Designing a nanobody against a C2 domain-containing protein

Our target comes from a vertebrate C2 domain-containing protein, and the site is a largely helical surface with neighbouring loops.

Here is the target: MGIISFVFVVQSTVLPDTSKKSRQKTRAVAKTTNPIFNHTMVYDGFKPEDLKEACVELSVWDHNKFANHFLGGLRIGLGTGKSYGIAVDWMDSTLDEATLWERMINSPNTWVEDTLPLRMLMVAKMTK

Our starting binder is a 112-residue nanobody: EVQLVESGGGLVQAGGSLRLSCVASGITSNMDSMAWYRQPPGNERDWVATIHRSGAKYADSVKGRFTVSRDNAKNTLYLQMNSLEPEDTATYYCWDLREMIWGQGTLVTVSS

In silico complex, binder last:
Amino acid sequence: MGIISFVFVVQSTVLPDTSKKSRQKTRAVAKTTNPIFNHTMVYDGFKPEDLKEACVELSVWDHNKFANHFLGGLRIGLGTGKSYGIAVDWMDSTLDEATLWERMINSPNTWVEDTLPLRMLMVAKMTK
Amino acid sequence: EVQLVESGGGLVQAGGSLRLSCVASGITSNMDSMAWYRQPPGNERDWVATIHRSGAKYADSVKGRFTVSRDNAKNTLYLQMNSLEPEDTATYYCWDLREMIWGQGTLVTVSS
Repeated sequence: MGIISFVFVVQSTVLPDTSKKSRQKTRAVAKTTNPIFNHTMVYDGFKPEDLKEACVELSVWDHNKFANHFLGGLRIGLGTGKSYGIAVDWMDSTLDEATLWERMINSPNTWVEDTLPLRMLMVAKMTK
Repeated sequence: EVQLVESGGGLVQAGGSLRLSCVASGITSNMDSMAWYRQPPGNERDWVATIHRSGAKYADSVKGRFTVSRDNAKNTLYLQMNSLEPEDTATYYCWDLREMIWGQGTLVTVSS
């Protein structure tokens, strides 16, 4: 019946990503409209003071054989508009995104969980 | 420079109501993002509610019973707590997301 199937991939990065070494990806998940990745992305080495300055950017893509389509993303951070004293476009977290990051910061030994709506993301700019 | 002071806690019977206040003092350019947390006796601090310029969000355990609001003219954050249960017994803390500071807390005890 259905001819076209999605090939879902989730990409993660931590901003600011000046070294461009923070990017991680899931495996591709195909043949469903409701993908489950079962993937754990681990970022370590943060100092406590960095947690208010950082933002995790997630992006969801359809990587079919003809094209790569951005389906939406998240920016999970405090949404302050600033990072390390510098105004940045990518610290633009919504209520839901900022609340999840806030809860994570304040629950250091516990997984925090939420359901977040994907949205269009402004392209992150390099500012320094 | 910003200080948060909670008040309004006390002893209340199950099914009752309390209204907590958190007064912010000092200079801040933006008071749009604030939250309530609670710490039950002998337990970790749990998220209760967050208020943001775009709306408010609640933990499942308090949704429908608690309402967060604010009065910007008075620099005050409120938590209206209705239909209180003994499990709501905790010290309640105010949190400022932008300044990343805590208040000193106000104790709520809900008796059965």

Numbering runs sequentially along each chain, not by an antibody scheme. All the structures and outcomes are computed predictions, untested by experiment.

At the start, the target's Glu102 hydrogen-bonds to binder Tyr37 and Thr50, and its Asn106 to Tyr37. Binder Trp47 rests against the target's Thr99 and Arg103. We compare each design with the running best, initially this one.

We begin with His52→Tyr in the binder's CDR2, where histidine touches target Leu95. Predicted binding is far worse than that of the running best. The variant cannot be placed reliably; perhaps the larger ring doesn't fit.

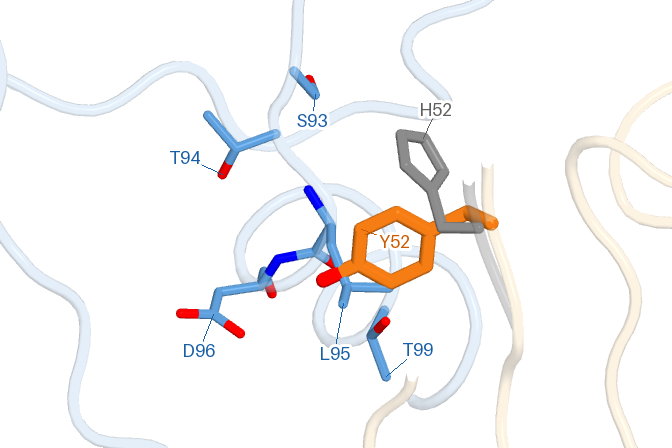
His52→Tyr, laid onto the earlier pose near target Leu95, with the old side chain gray, the new orange and target residues blue. In every panel, a dashed line is a polar contact in that particular model; only those that persist from model to model count as bonds in the text.

Lys57→Ile replaces a lysine that touches the target's Leu95 and Thr99 and forms salt bridges with its Asp96 and Asp114. The modelled complex shows severely impaired binding. No clear pose emerges, plausibly because those aspartates lose their positive partner.

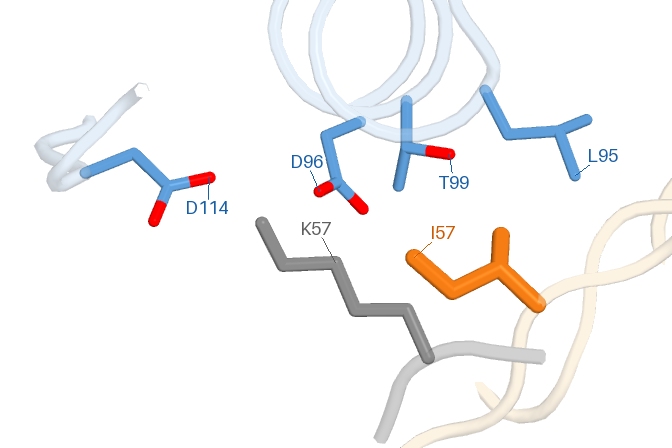
Lys57→Ile beside target Asp96 and Asp114.

Thr50→Ser trims a methyl group from a hydrogen-bond partner of target Glu102. Predicted binding strength seems about level with the running best, so threonine stays. Serine keeps the bond, suggesting that the hydroxyl is what matters, and binder Arg98 gains a backbone hydrogen bond to target Lys52.

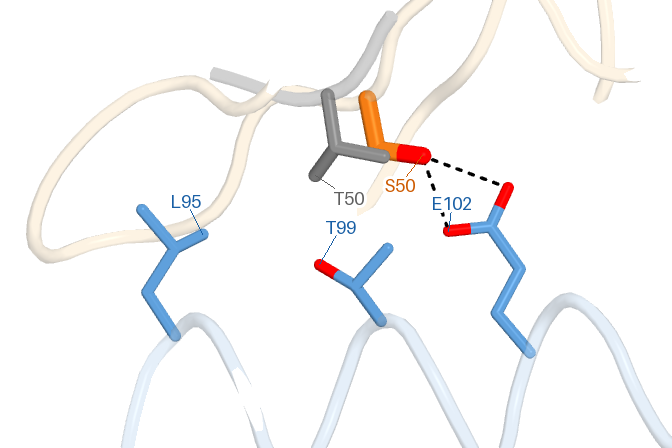
Thr50→Ser beside target Glu102.

Now take His52→Ile, Gly55→Tyr and Trp95→Lys together. The histidine touches target Leu95, the glycine grazes it, and the tryptophan lies against target Glu102. This interface is predicted to bind far worse. Its geometry is uncertain, and we can't single out a culprit.

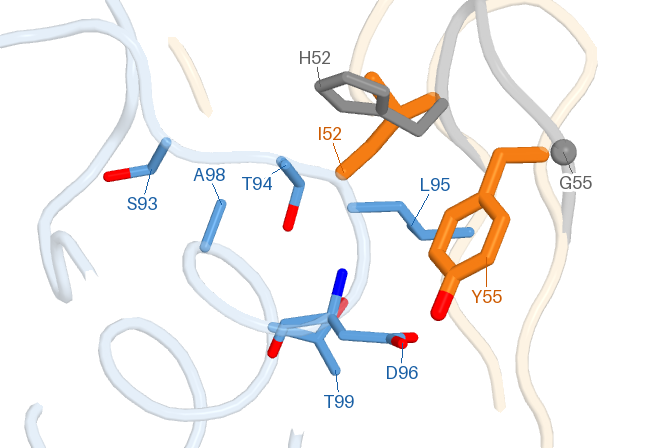
His52→Ile and Gly55→Tyr, laid onto the earlier pose near target Leu95.

Ala35→Leu enlarges a CDR1 residue that just brushes target Glu102. Computed affinity stands far below that of the running best. There is no dependable pose, so crowding is only a guess.

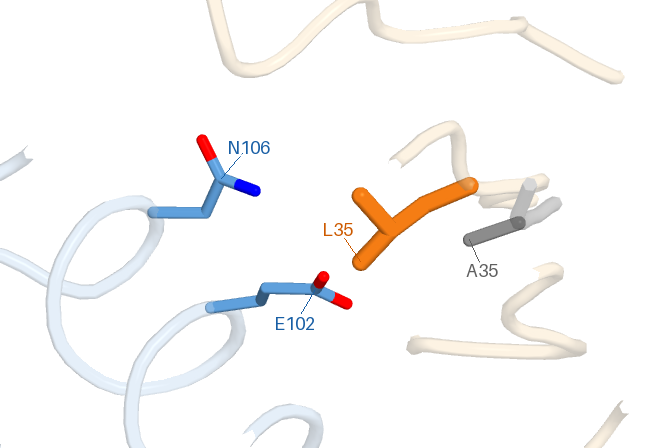
Ala35→Leu near target Glu102 and Asn106.

Next come Ala35→Phe, Gly55→Pro and Arg98→Leu. The alanine and glycine skim the target's Glu102 and Leu95 respectively, while the arginine sits near its like-charged Lys82. Binding is expected to be much worse, with no settled pose. Bulk at position 35 may again contribute.

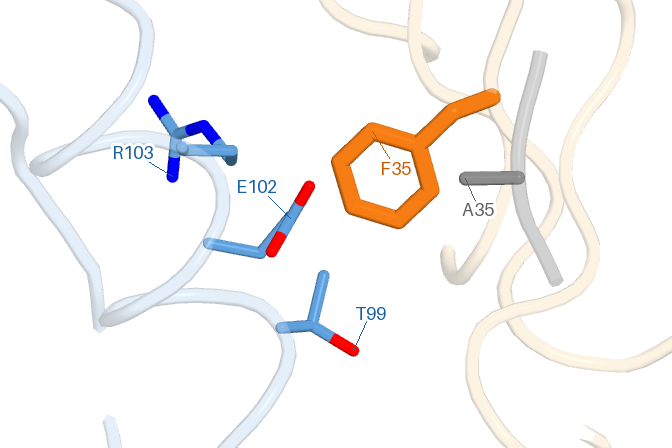
Ala35→Phe near target Thr99, Glu102 and Arg103.

His52→Met puts a flexible chain in place of the ring touching target Leu95. The modelled complex shows greatly improved binding, and this becomes the running best. Methionine keeps that contact and also reaches target Ala98, probably because its unbranched, nonpolar chain can follow this hydrophobic patch.

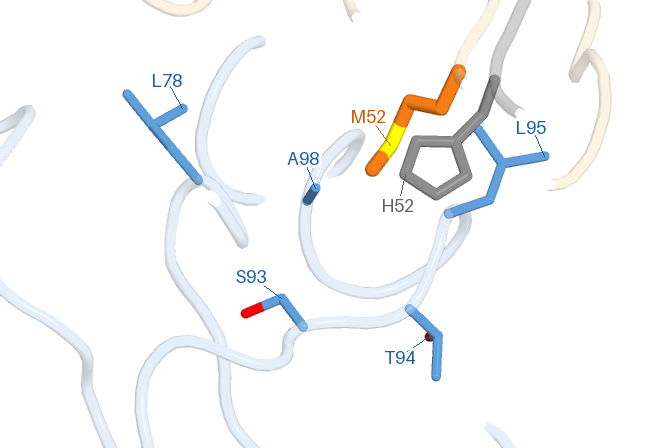
His52→Met beside target Leu95 and Ala98.

On that background we have Ala56→Thr, Arg98→Tyr and Met100→Leu. The alanine grazes target Leu95, the arginine now touches target Thr80, and the methionine meets target Lys52 and Ile105. Predicted binding strength seems far lower. Without a trustworthy pose, contacts can't tell us why.

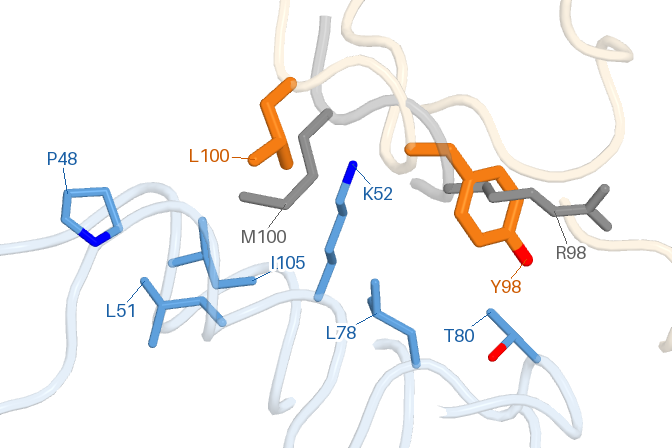
Met100→Leu and Arg98→Tyr near target Lys52, Thr80 and Ile105.

Met52→Leu changes the side chain spanning target Leu95 and Ala98. The interface is predicted to bind much worse, so methionine stays. Leucine keeps only the Leu95 contact. Since both side chains are hydrophobic, reach and shape probably make the difference.

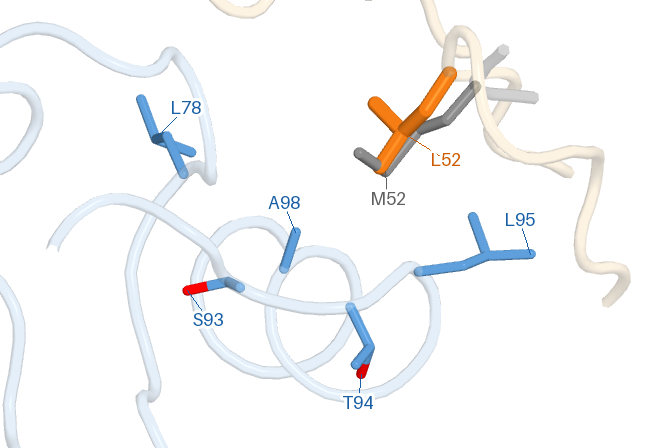
Met52→Leu beside target Leu95 and Ala98.

Consider Ser54→Asp, Leu97→Tyr and Met100→Arg. The serine brushes target Leu95, the leucine touches target Leu78 and Glu102, and the methionine lies on target Lys52 and Ile105. Computed affinity falls far below that of the running best. The pose is unresolved, though repulsion between arginine and target Lys52 could contribute.

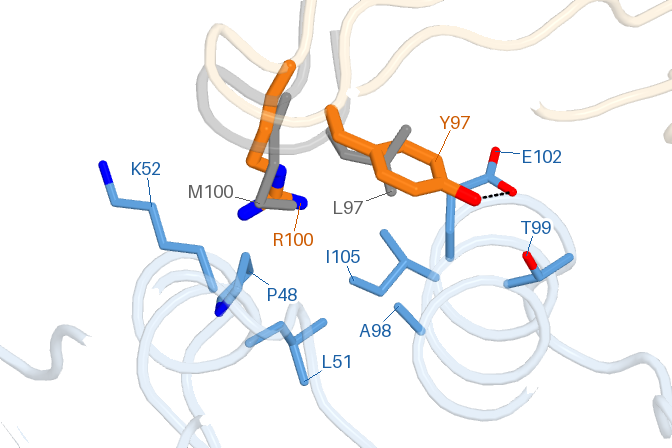
Met100→Arg and Leu97→Tyr near target Lys52, Glu102 and Ile105.

Another design pairs Gly55→Gln, at the edge of target Leu95, with Met100→Phe, where methionine meets target Lys52 and Ile105. Predicted binding is better, and both mutations carry forward. Phenylalanine keeps those contacts and adds target Leu78, while glutamine remains peripheral. Binder Thr50 also picks up target Leu95, and Met52 reaches target Thr94. The ring may cover more hydrophobic surface, but neither mutation is tested alone.

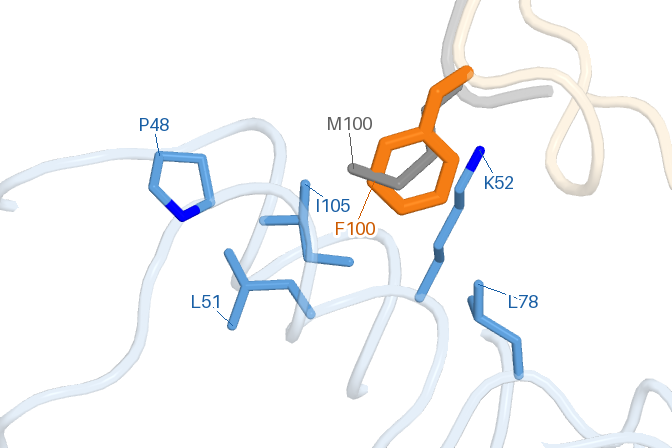
Met100→Phe among target Lys52, Leu78 and Ile105.

Met34→Ala shortens a CDR1 residue with no consistent target contact. The modelled complex shows essentially unchanged binding, and the mutation isn't kept. Alanine makes no lasting contact either, which may explain the tolerance, although binder Arg98 loses target Thr80.

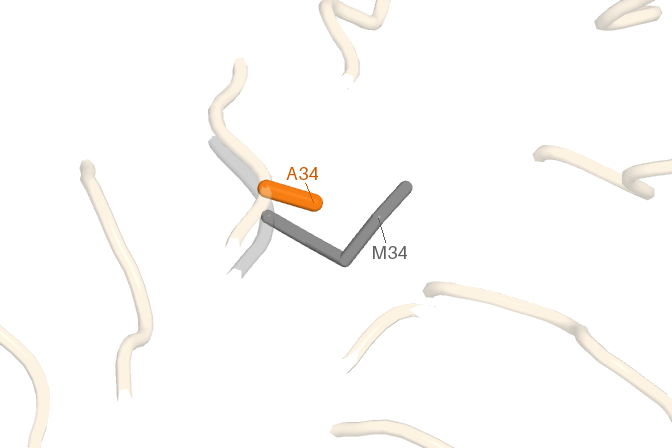
Met34→Ala, with no target residue close enough to show.

Arg98→Ile replaces the CDR3 arginine resting on target Thr80. Predicted binding strength seems level with the running best, which stays. Isoleucine only skims target Lys52 and Thr80, and binder Tyr37 loses its packing against target Glu102. The arginine appears dispensable.

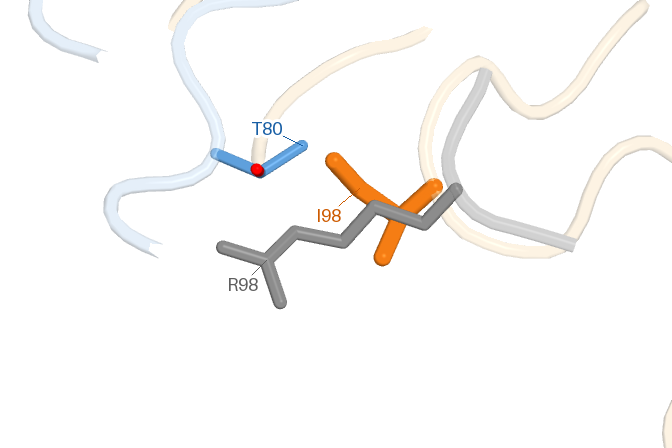
Arg98→Ile beside target Thr80.

Now Lys57→Gly comes with Phe100→Leu. The lysine bridges both target aspartates and touches target Leu95 and Thr99; the ring covers target Lys52, Leu78 and Ile105. The interface is expected to bind far worse. No reliable arrangement emerges, and lost charge or lost ring surface could each be responsible.

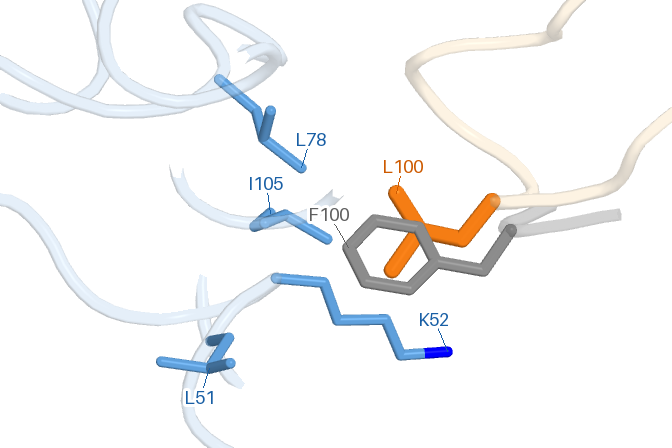
Phe100→Leu among target Lys52, Leu78 and Ile105.

Thr50→Ile and Trp95→Glu change two neighbours of target Glu102. The threonine hydrogen-bonds to it and touches target Leu95; the tryptophan lies against it and target Asn106. Predicted affinity stands far below that of the running best. Isoleucine touches target Leu95 and Thr99 but loses the hydrogen bond, and the new glutamate puts negative charge beside Glu102. Both plausibly hurt, and binder Met52 and Lys57 lose some packing too.

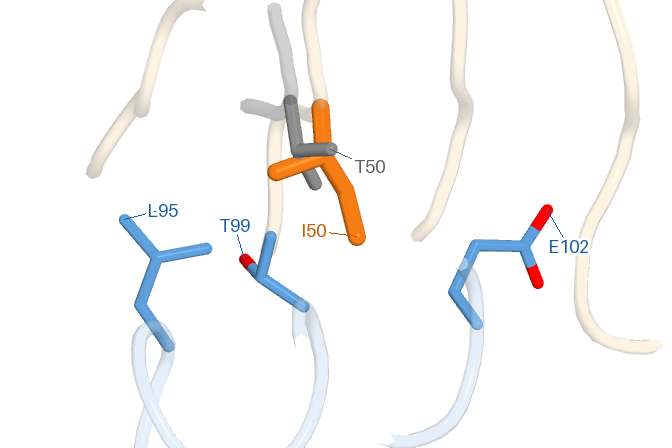
Thr50→Ile near target Leu95, Thr99 and Glu102.

Thr50→Tyr, Lys57→Ile and Arg98→Leu replace partners of the target's Glu102, aspartate pair and Thr80, respectively. Computed binding is far worse, and the binder's placement is uncertain. Lys57→Ile was damaging alone earlier, so it may suffice here.

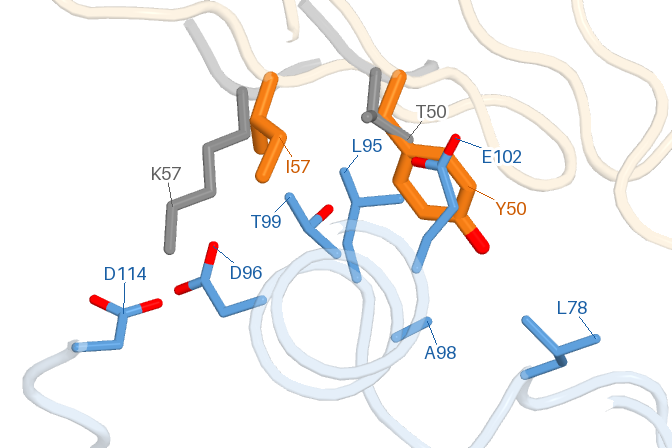
Lys57→Ile and Thr50→Tyr near target Asp96, Glu102 and Asp114.

Take Met31→Leu, Leu97→Ser and Arg98→Pro. The methionine has no stable target contact, the leucine touches target Glu102, and the arginine touches target Thr80. The modelled complex shows improved binding, making this the running best. Leu31 still has no steady contact, and Ser97 and Pro98 merely graze the target. Elsewhere, binder Met52 trades target Thr94 for Gly79, and Phe100 gains target Leu51. A reshaped CDR3 might seat the binder better, but the mutated residues' own contacts don't explain the gain.

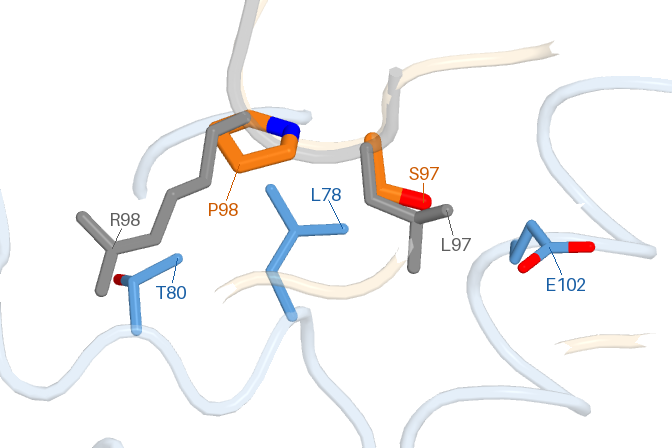
Arg98→Pro and Leu97→Ser near target Leu78, Thr80 and Glu102.

Thr50→Val comes with Ala56→Leu. The threonine touches target Leu95 and hydrogen-bonds to target Glu102, while the alanine brushes Leu95. Predicted binding strength seems far lower. Valine touches target Thr99 instead, leucine stays marginal, and binder Met52 and Arg53 both lose target Gly79. The missing hydroxyl is a likely cause, given that serine was tolerated, though it isn't isolated.

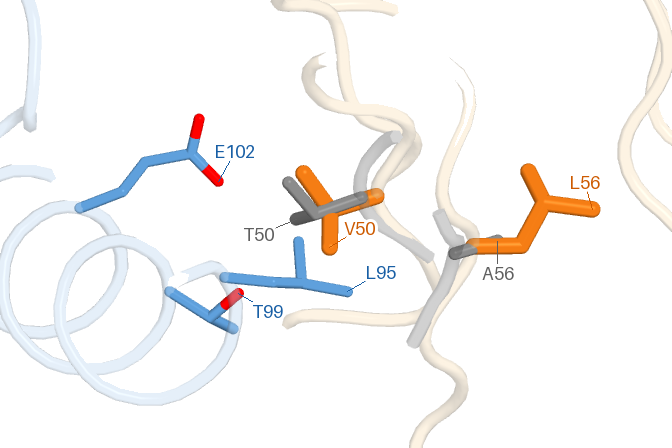
Thr50→Val and Ala56→Leu near target Leu95, Thr99 and Glu102.

The best design overall therefore carries Met31→Leu, His52→Met, Gly55→Gln, Leu97→Ser, Arg98→Pro and Met100→Phe. It has a confidently modelled interface and is predicted to bind far better than the start.

Here is its sequence: EVQLVESGGGLVQAGGSLRLSCVASGITSNLDSMAWYRQPPGNERDWVATIMRSQAKYADSVKGRFTVSRDNAKNTLYLQMNSLEPEDTATYYCWDSPEFIWGQGTLVTVSS

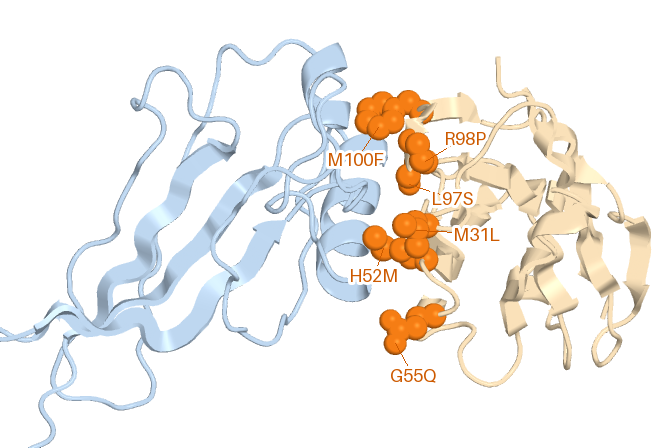
The final complex, target pale blue and binder pale orange, with side chains that differ from the start as orange spheres.

So what does this target want? In the binder's CDR2, the predictions favor a small hydroxyl-bearing residue at 50 for target Glu102, methionine at 52 across target Leu95 and Ala98, and lysine at 57 for target Asp96 and Asp114. Binder Arg53 adds hydrogen bonds to the target's backbone at Gly79 and Ser93.

The binder's aromatic Tyr37, Trp47, Trp95 and Trp102 line the target helix from Thr99 to Asn106. On the evidence of combined mutations, the predictions also favor phenylalanine at 100, against the target's Leu51, Lys52, Leu78 and Ile105, while binder position 98 is more forgiving. They argue against bulk at 35, tyrosine or branched chains at 52, losing the charge at 57 and, less certainly, dropping the hydroxyl at 50 or placing like charges beside the target's Glu102 and Lys52.